The target is an AraC/XylS-type helix-turn-helix domain-containing protein from Pseudomonadota, and the sequence used may be a single domain of it. The site is largely a helical surface, with some strand and loop alongside, and the binder is a 123-residue nanobody. Every structure and effect described here comes from a computed model of the interface, not from measurement.

Target sequence: MIRFINCFRRRADVSPEEFRRHWSDPQFAALVERIVKATGAKRSTRNLSLQLPDINERLMQERGQEEPFDAVLEYWWDNARDLMAALGSPEGEKLLAEMRRLQESFVDFPRSRAFFTEAN

Starting nanobody, numbered sequentially rather than by an antibody scheme: QVQLVESGGGLAQAGGSLRLSCAASGRISSSYIFAWFRQPPGKEREFVAAGDFAAGKTYYADSVKGRFTISRDNAKNTVYLQMNSLKPEDTAVYYCAAIELFPPDGSLFRNYWGQGTQVTVSS

Predicted structure:
Amino acid sequence: MIRFINCFRRRADVSPEEFRRHWSDPQFAALVERIVKATGAKRSTRNLSLQLPDINERLMQERGQEEPFDAVLEYWWDNARDLMAALGSPEGEKLLAEMRRLQESFVDFPRSRAFFTEAN
Amino acid sequence: QVQLVESGGGLAQAGGSLRLSCAASGRISSSYIFAWFRQPPGKEREFVAAGDFAAGKTYYADSVKGRFTISRDNAKNTVYLQMNSLKPEDTAVYYCAAIELFPPDGSLFRNYWGQGTQVTVSS
């Protein structure tokens, strides 16, 4: 199982409530489902970080961690072969570009991270 | 921009062989992934093979594994698909693709496609 994990931070000029409105917009959810279909992903997950200001401050001060991410979006494929096939989807490319444009209004990409994981 | 031109398609007998070529031109990094897809008559385009040649990894659809081989000549920027033990069900338009991971504009990936080459396998 291969996952593409996207950890997003909100833009400095976007409040947590405004970020949550964008994240919960039905058009955003519909676009994720279109991406899943176009790329052959087996699953997607979308999670908002809990707003825990006291805990977050302790994580930063006591553990030396940076500010937590605001949300996580994942796409899952069974194996590397299925991922390679997904990368060759013209519709997937188009929809992911549309997703990037949608996210530019509320995501701080330089402070966000994305990476692939393989299940043990 | 990247341009891809396929060649080497044609008519083959079942059990025969063909080698497809994909000449790539333009701004190409060694980190691009190259792939072959095919579209059988009346069906959707389907994955055939991919090469992440910088990592030394190749991937194949189950229907062609052991029969087809993807390879690359870096000096000529040419990708090949050697097709052995051809079957009538291999009849399709074959497309070469180059995949740029994480292009500078922040997109996840970008595809570049050739125009395709017809392969017809008679029984």

Initially, binder residues I33, F47, A50 and Y59 gather around target M84, and framework D62 forms a salt bridge with target R81. The binder's CDR3 loop reaches target F4, L87, E93, L96 and R100. All substitutions are in the binder, and each variant is made from the current lead, the best design up to that point.

The first variant combines L101M and L108Y in CDR3, where L101 rests on target L87 and L108 on target F4 and L96. The pair produces a predicted gain in binding and becomes the current lead. Both positions keep their partners, and binder F102 now meets target F4 and F116. This added aromatic packing may explain the gain, though neither substitution can be credited alone.

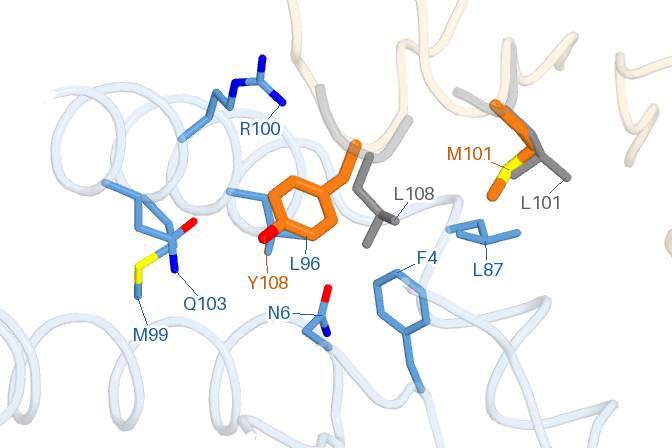
L101M and L108Y near target F4, L87 and L96, with old side chains in gray, new ones in orange and target residues in blue. Throughout, dashed lines are the polar contacts of just the one model drawn; some don't hold up in repeat predictions, and the text doesn't count them.

F102Y and R110S alter that phenylalanine and a CDR3 arginine that only grazes target E93. The model shows a large regression from the current lead. Y102 keeps target F116 but loses F4, S110 has no stable partner, and binder F109 leaves target E93. Either substitution could be responsible.

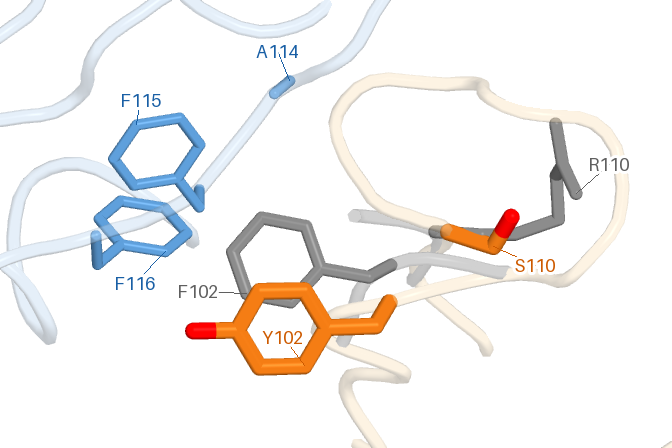
F102Y and R110S near target F115 and F116, with the old binder laid onto the new pose.

F102Y next appears with G106E, at a CDR3 glycine in light contact with target R100. Together they strongly disfavor predicted binding. Y102 again loses target F4, despite reaching F115 and hydrogen bonding to the F116 backbone, while E106 forms no salt bridge. The hydroxyl may draw the ring out of place, but its effect is not isolated.

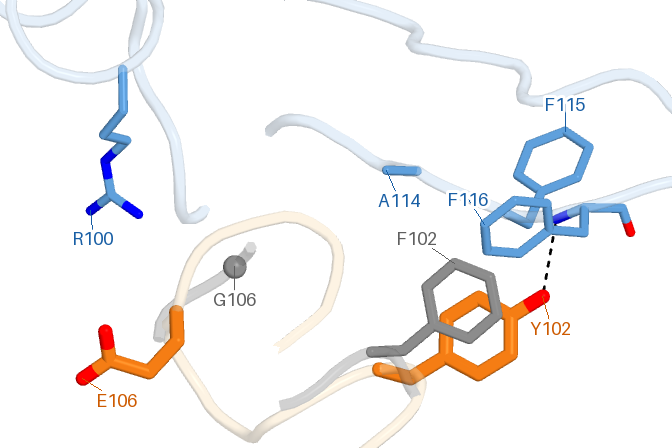
F102Y and G106E near target R100, F115 and F116, with the old binder laid onto the new pose.

A50V enlarges a CDR2 residue lying against target M84. With it present, the binder's hold is expected to loosen greatly. Valine still touches M84, but binder F47 no longer does, suggesting that the branched side chain crowds a snug pocket.

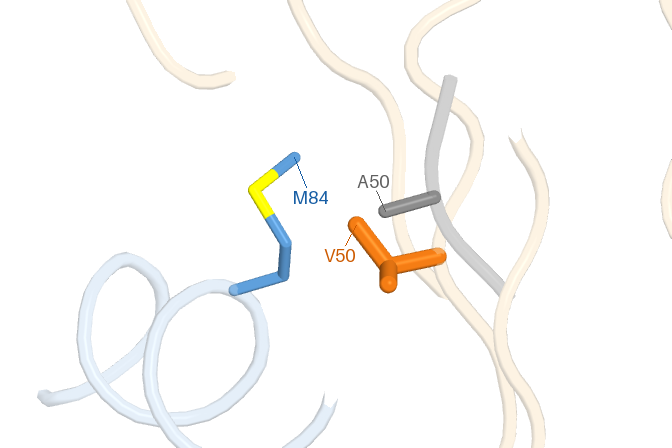
A50V beside target M84.

S107R replaces a CDR3 serine that brushes target A97. Predicted affinity holds about level, and the current lead is kept. Arginine makes the same marginal contact, so this position probably lies at the rim.

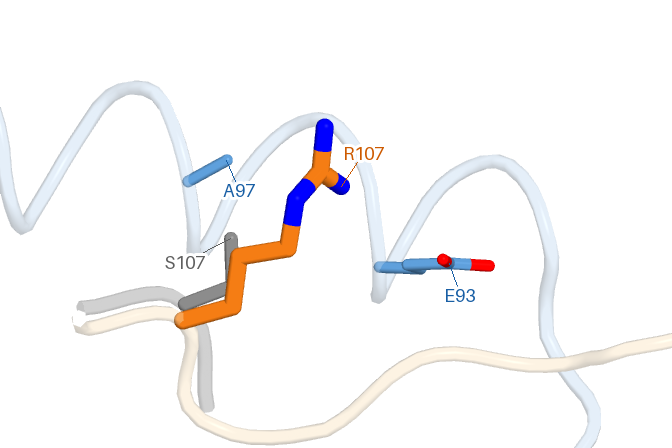
S107R near target E93 and A97.

M101I and F109E change a methionine on target L87 and a phenylalanine spanning target L87, E93 and L96. They produce a large loss in predicted binding. I101 adds target F116, but E109 retains only L87, and binder Y108 shifts off target F4. A carboxylate seems ill suited to a leucine surface beside an acid, although the isoleucine may share the blame.

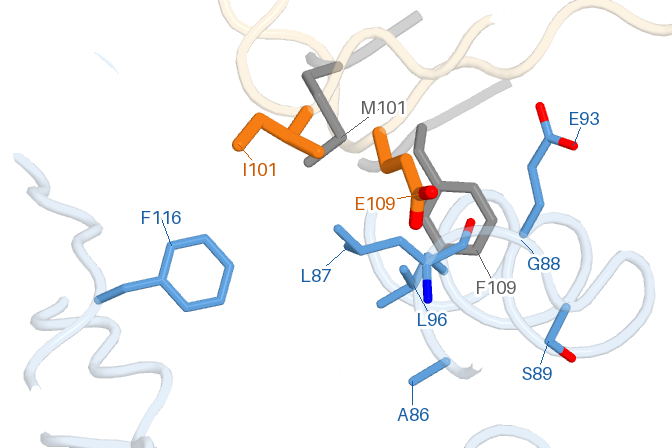
M101I and F109E near target L87, E93, L96 and F116.

N111D alters a CDR3 asparagine that hydrogen bonds to the backbone of target L87 and, through its own backbone, to target E93. The prediction is a regression from the current lead. The E93 bond survives, but the L87 bond disappears. Aspartate lacks the amide donor and sets a negative charge near E93, both plausible costs.

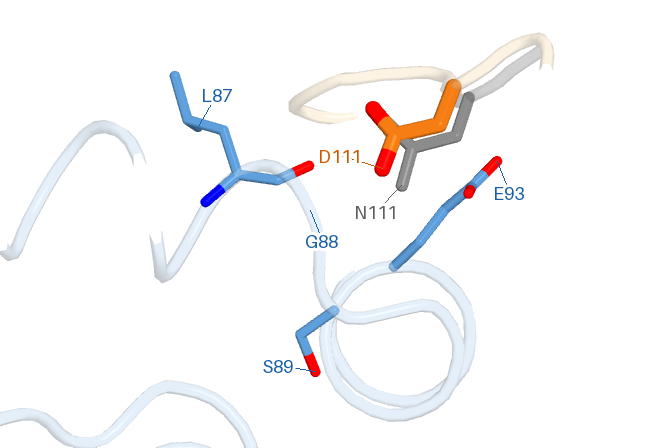
N111D near target L87 and E93.

G106Q and S107G change neighbors that skim target R100 and A97, respectively. The combination disfavors binding in the model. Both new residues make only faint contacts around A97 and R100. Moving the glycine may change the loop's preferred shape, but the contacts give no clear explanation.

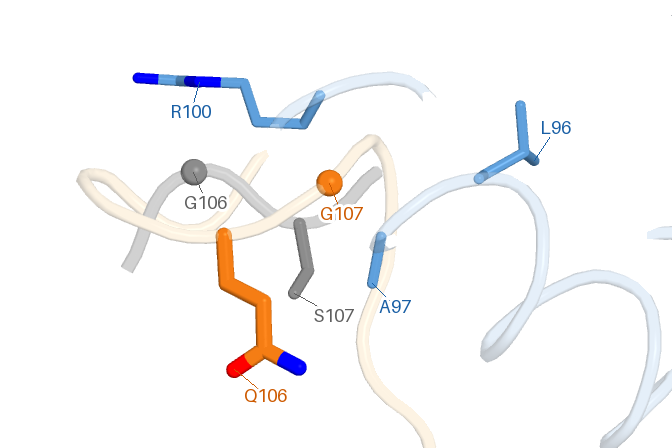
G106Q and S107G near target L96, A97 and R100.

G106L and F109Q replace the same glycine and the ring covering target L87, E93 and L96. The predicted hold loosens sharply. The model cannot place this variant reliably, so its contacts are unknown. Lost nonpolar packing and a constrained loop are both possible causes.

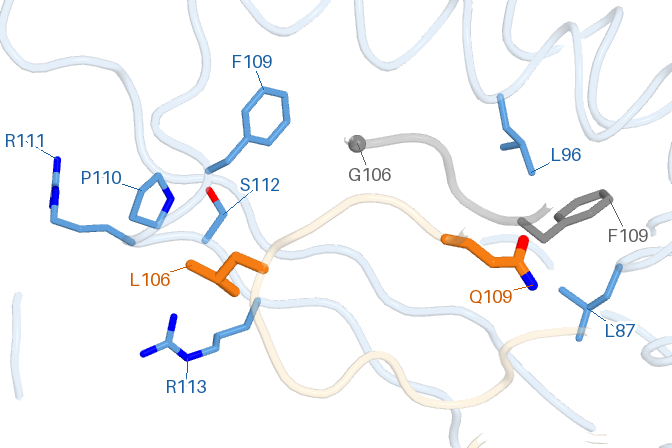
G106L and F109Q, shown with target L87, L96 and the target's F109 to R113 segment.

Y108F removes the hydroxyl from the ring lying on target F4 and L96. Predicted affinity rises, and this variant becomes the current lead. F108 keeps both partners and adds target F116. A wholly nonpolar ring probably settles more easily among these hydrophobic side chains.

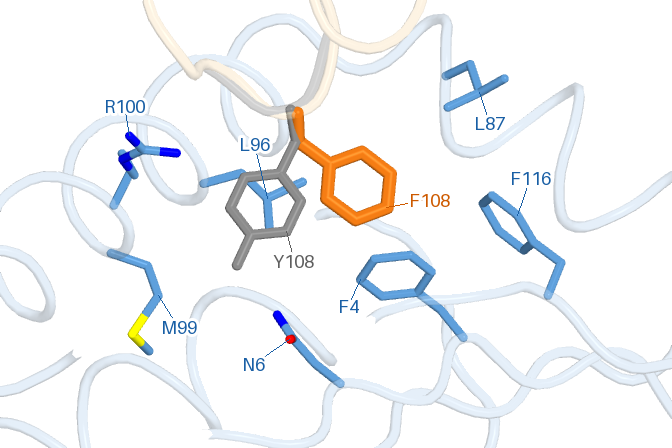
Y108F near target F4, L96 and F116.

F102L and F108H replace the two binder rings that share target F4 and F116. They produce a large drop in computed binding. L102 retains F4, and H108 retains F4 and L96, but neither reaches F116. Smaller or more polar side chains appear to cover this aromatic patch poorly.

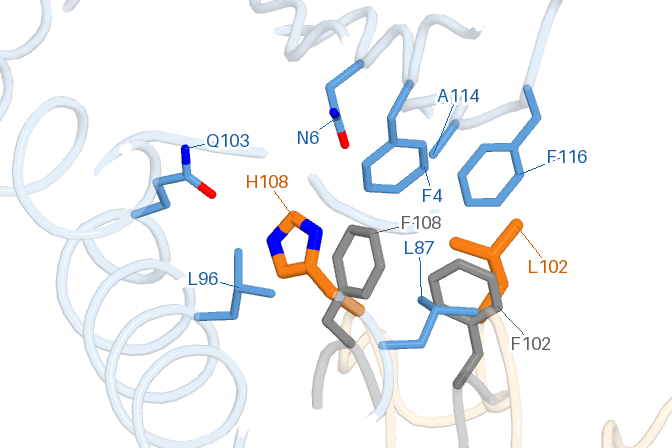
F102L and F108H near target F4, L96 and F116.

I99L moves the branch point of a CDR3 side chain seated on target L87. The result is a large predicted regression. Leucine only grazes target M84 and L87, which suggests that shape matters here even when size and hydrophobicity are preserved.

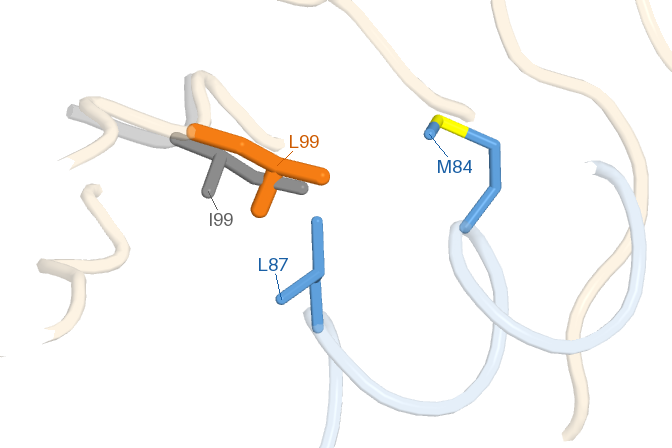
I99L near target M84 and L87.

Y59R replaces the CDR2 ring lying over target A80 and M84. It strongly disfavors predicted binding. No trustworthy pose emerges, so the cause is uncertain, but arginine would remove a flat packing surface and might bring positive charge near target R81.

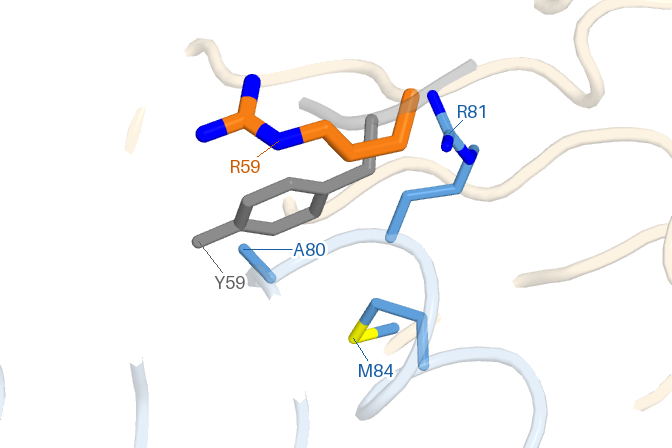
Y59R near target A80, R81 and M84.

F102L is then tested alone, removing a ring that contacts target F4 and F116. The hold is expected to weaken greatly. Leucine finds no lasting contact, probably because it lacks the ring's reach. This substitution is therefore enough to cause a large loss without F108H.

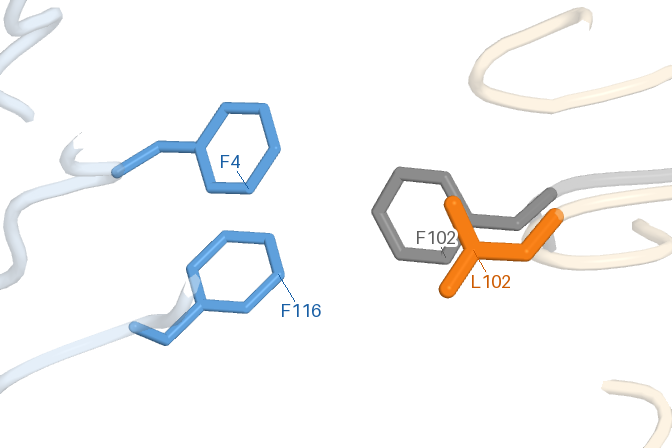
F102L near target F4 and F116.

I33L and N111F alter a CDR1 contact with target M84 and the asparagine bonded to target L87 and E93. Predicted affinity falls steeply. The binder's placement becomes uncertain, and the two effects cannot be separated, although phenylalanine cannot supply the side-chain hydrogen bond to L87.

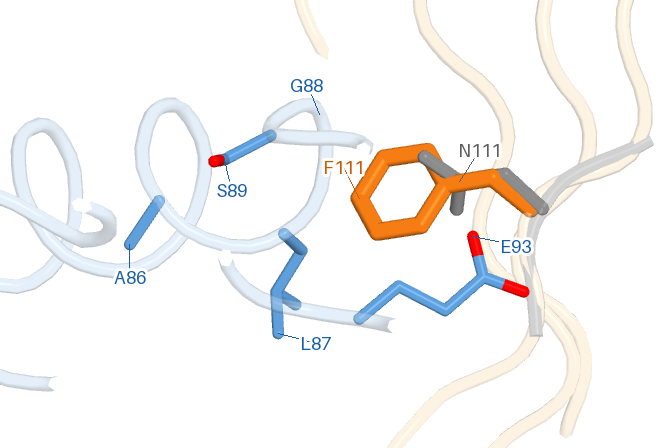
N111F near target L87 and E93, with the variant laid onto the earlier design's pose.

R110N replaces the arginine at the fringe of target E93. It produces a large loss in modelled binding. Asparagine makes a similarly slight contact, so the contacts do not explain the result. Arginine may offer longer-range attraction to E93 or support the loop, which would also fit the loss in the variant carrying R110S.

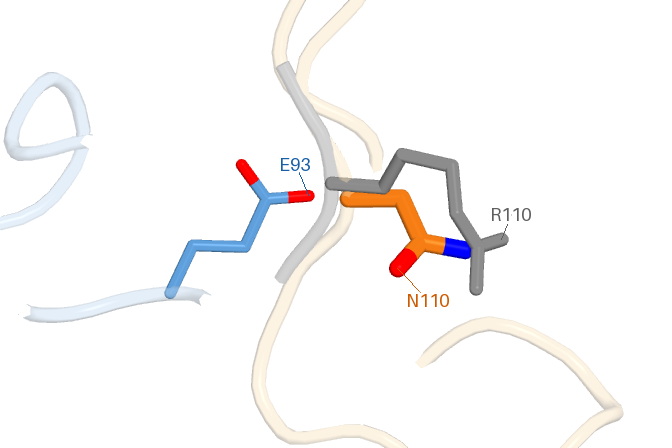
R110N beside target E93.

G106D replaces the glycine whose backbone, in the current lead, hydrogen bonds to target R100. The model indicates a regression. Aspartate contacts R100 and forms a salt bridge, but the backbone bond is gone. Every variant replacing this glycine fares worse, suggesting that its backbone freedom is worth more than an added side-chain contact.

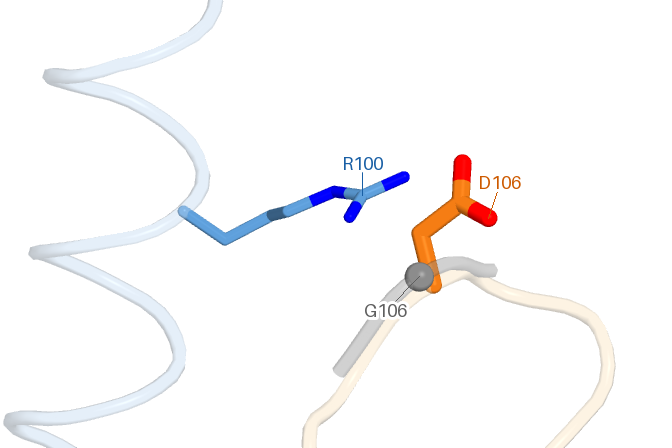
G106D beside target R100.

The best design overall carries L101M and L108F, the latter reached through tyrosine. It is predicted to bind far better than the starting nanobody, and its interface is modelled with confidence.

Final sequence: QVQLVESGGGLAQAGGSLRLSCAASGRISSSYIFAWFRQPPGKEREFVAAGDFAAGKTYYADSVKGRFTISRDNAKNTVYLQMNSLKPEDTAVYYCAAIEMFPPDGSFFRNYWGQGTQVTVSS

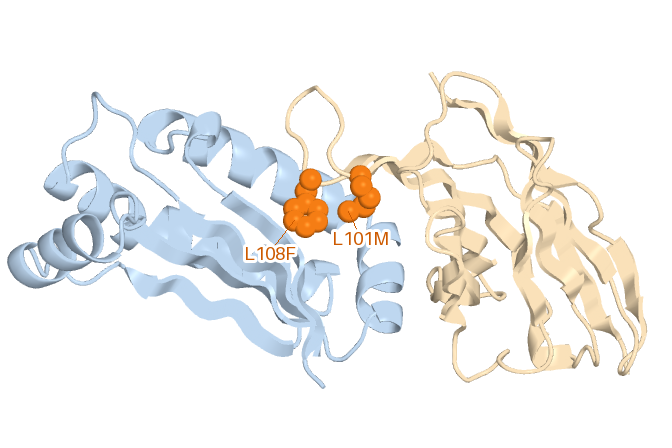
The whole final complex, with the target in pale blue, the binder in pale orange and side chains that differ from the start as orange spheres.

Against this target, the predictions favor closely fitted nonpolar side chains on two patches. On target F4, L87, L96 and F116, they favor phenylalanine at binder positions 102 and 108 and isoleucine at 99. F109 and M101 complete that surface, though both were changed only in pairs. Around target M84, they favor a small alanine at binder position 50 and tyrosine at 59, alongside I33 and F47.

Among the polar contacts, the predictions favor keeping binder N111 for its bond to the target L87 backbone, G106 beside target R100, and R110 near target E93. The salt bridge from binder D62 to target R81 remains but was not tested, and binder position 107 tolerates arginine. The changes to avoid are extra bulk beside target M84, smaller or more polar replacements for the aromatic rings, negative charge near target E93, and giving up the loop glycine for a salt bridge.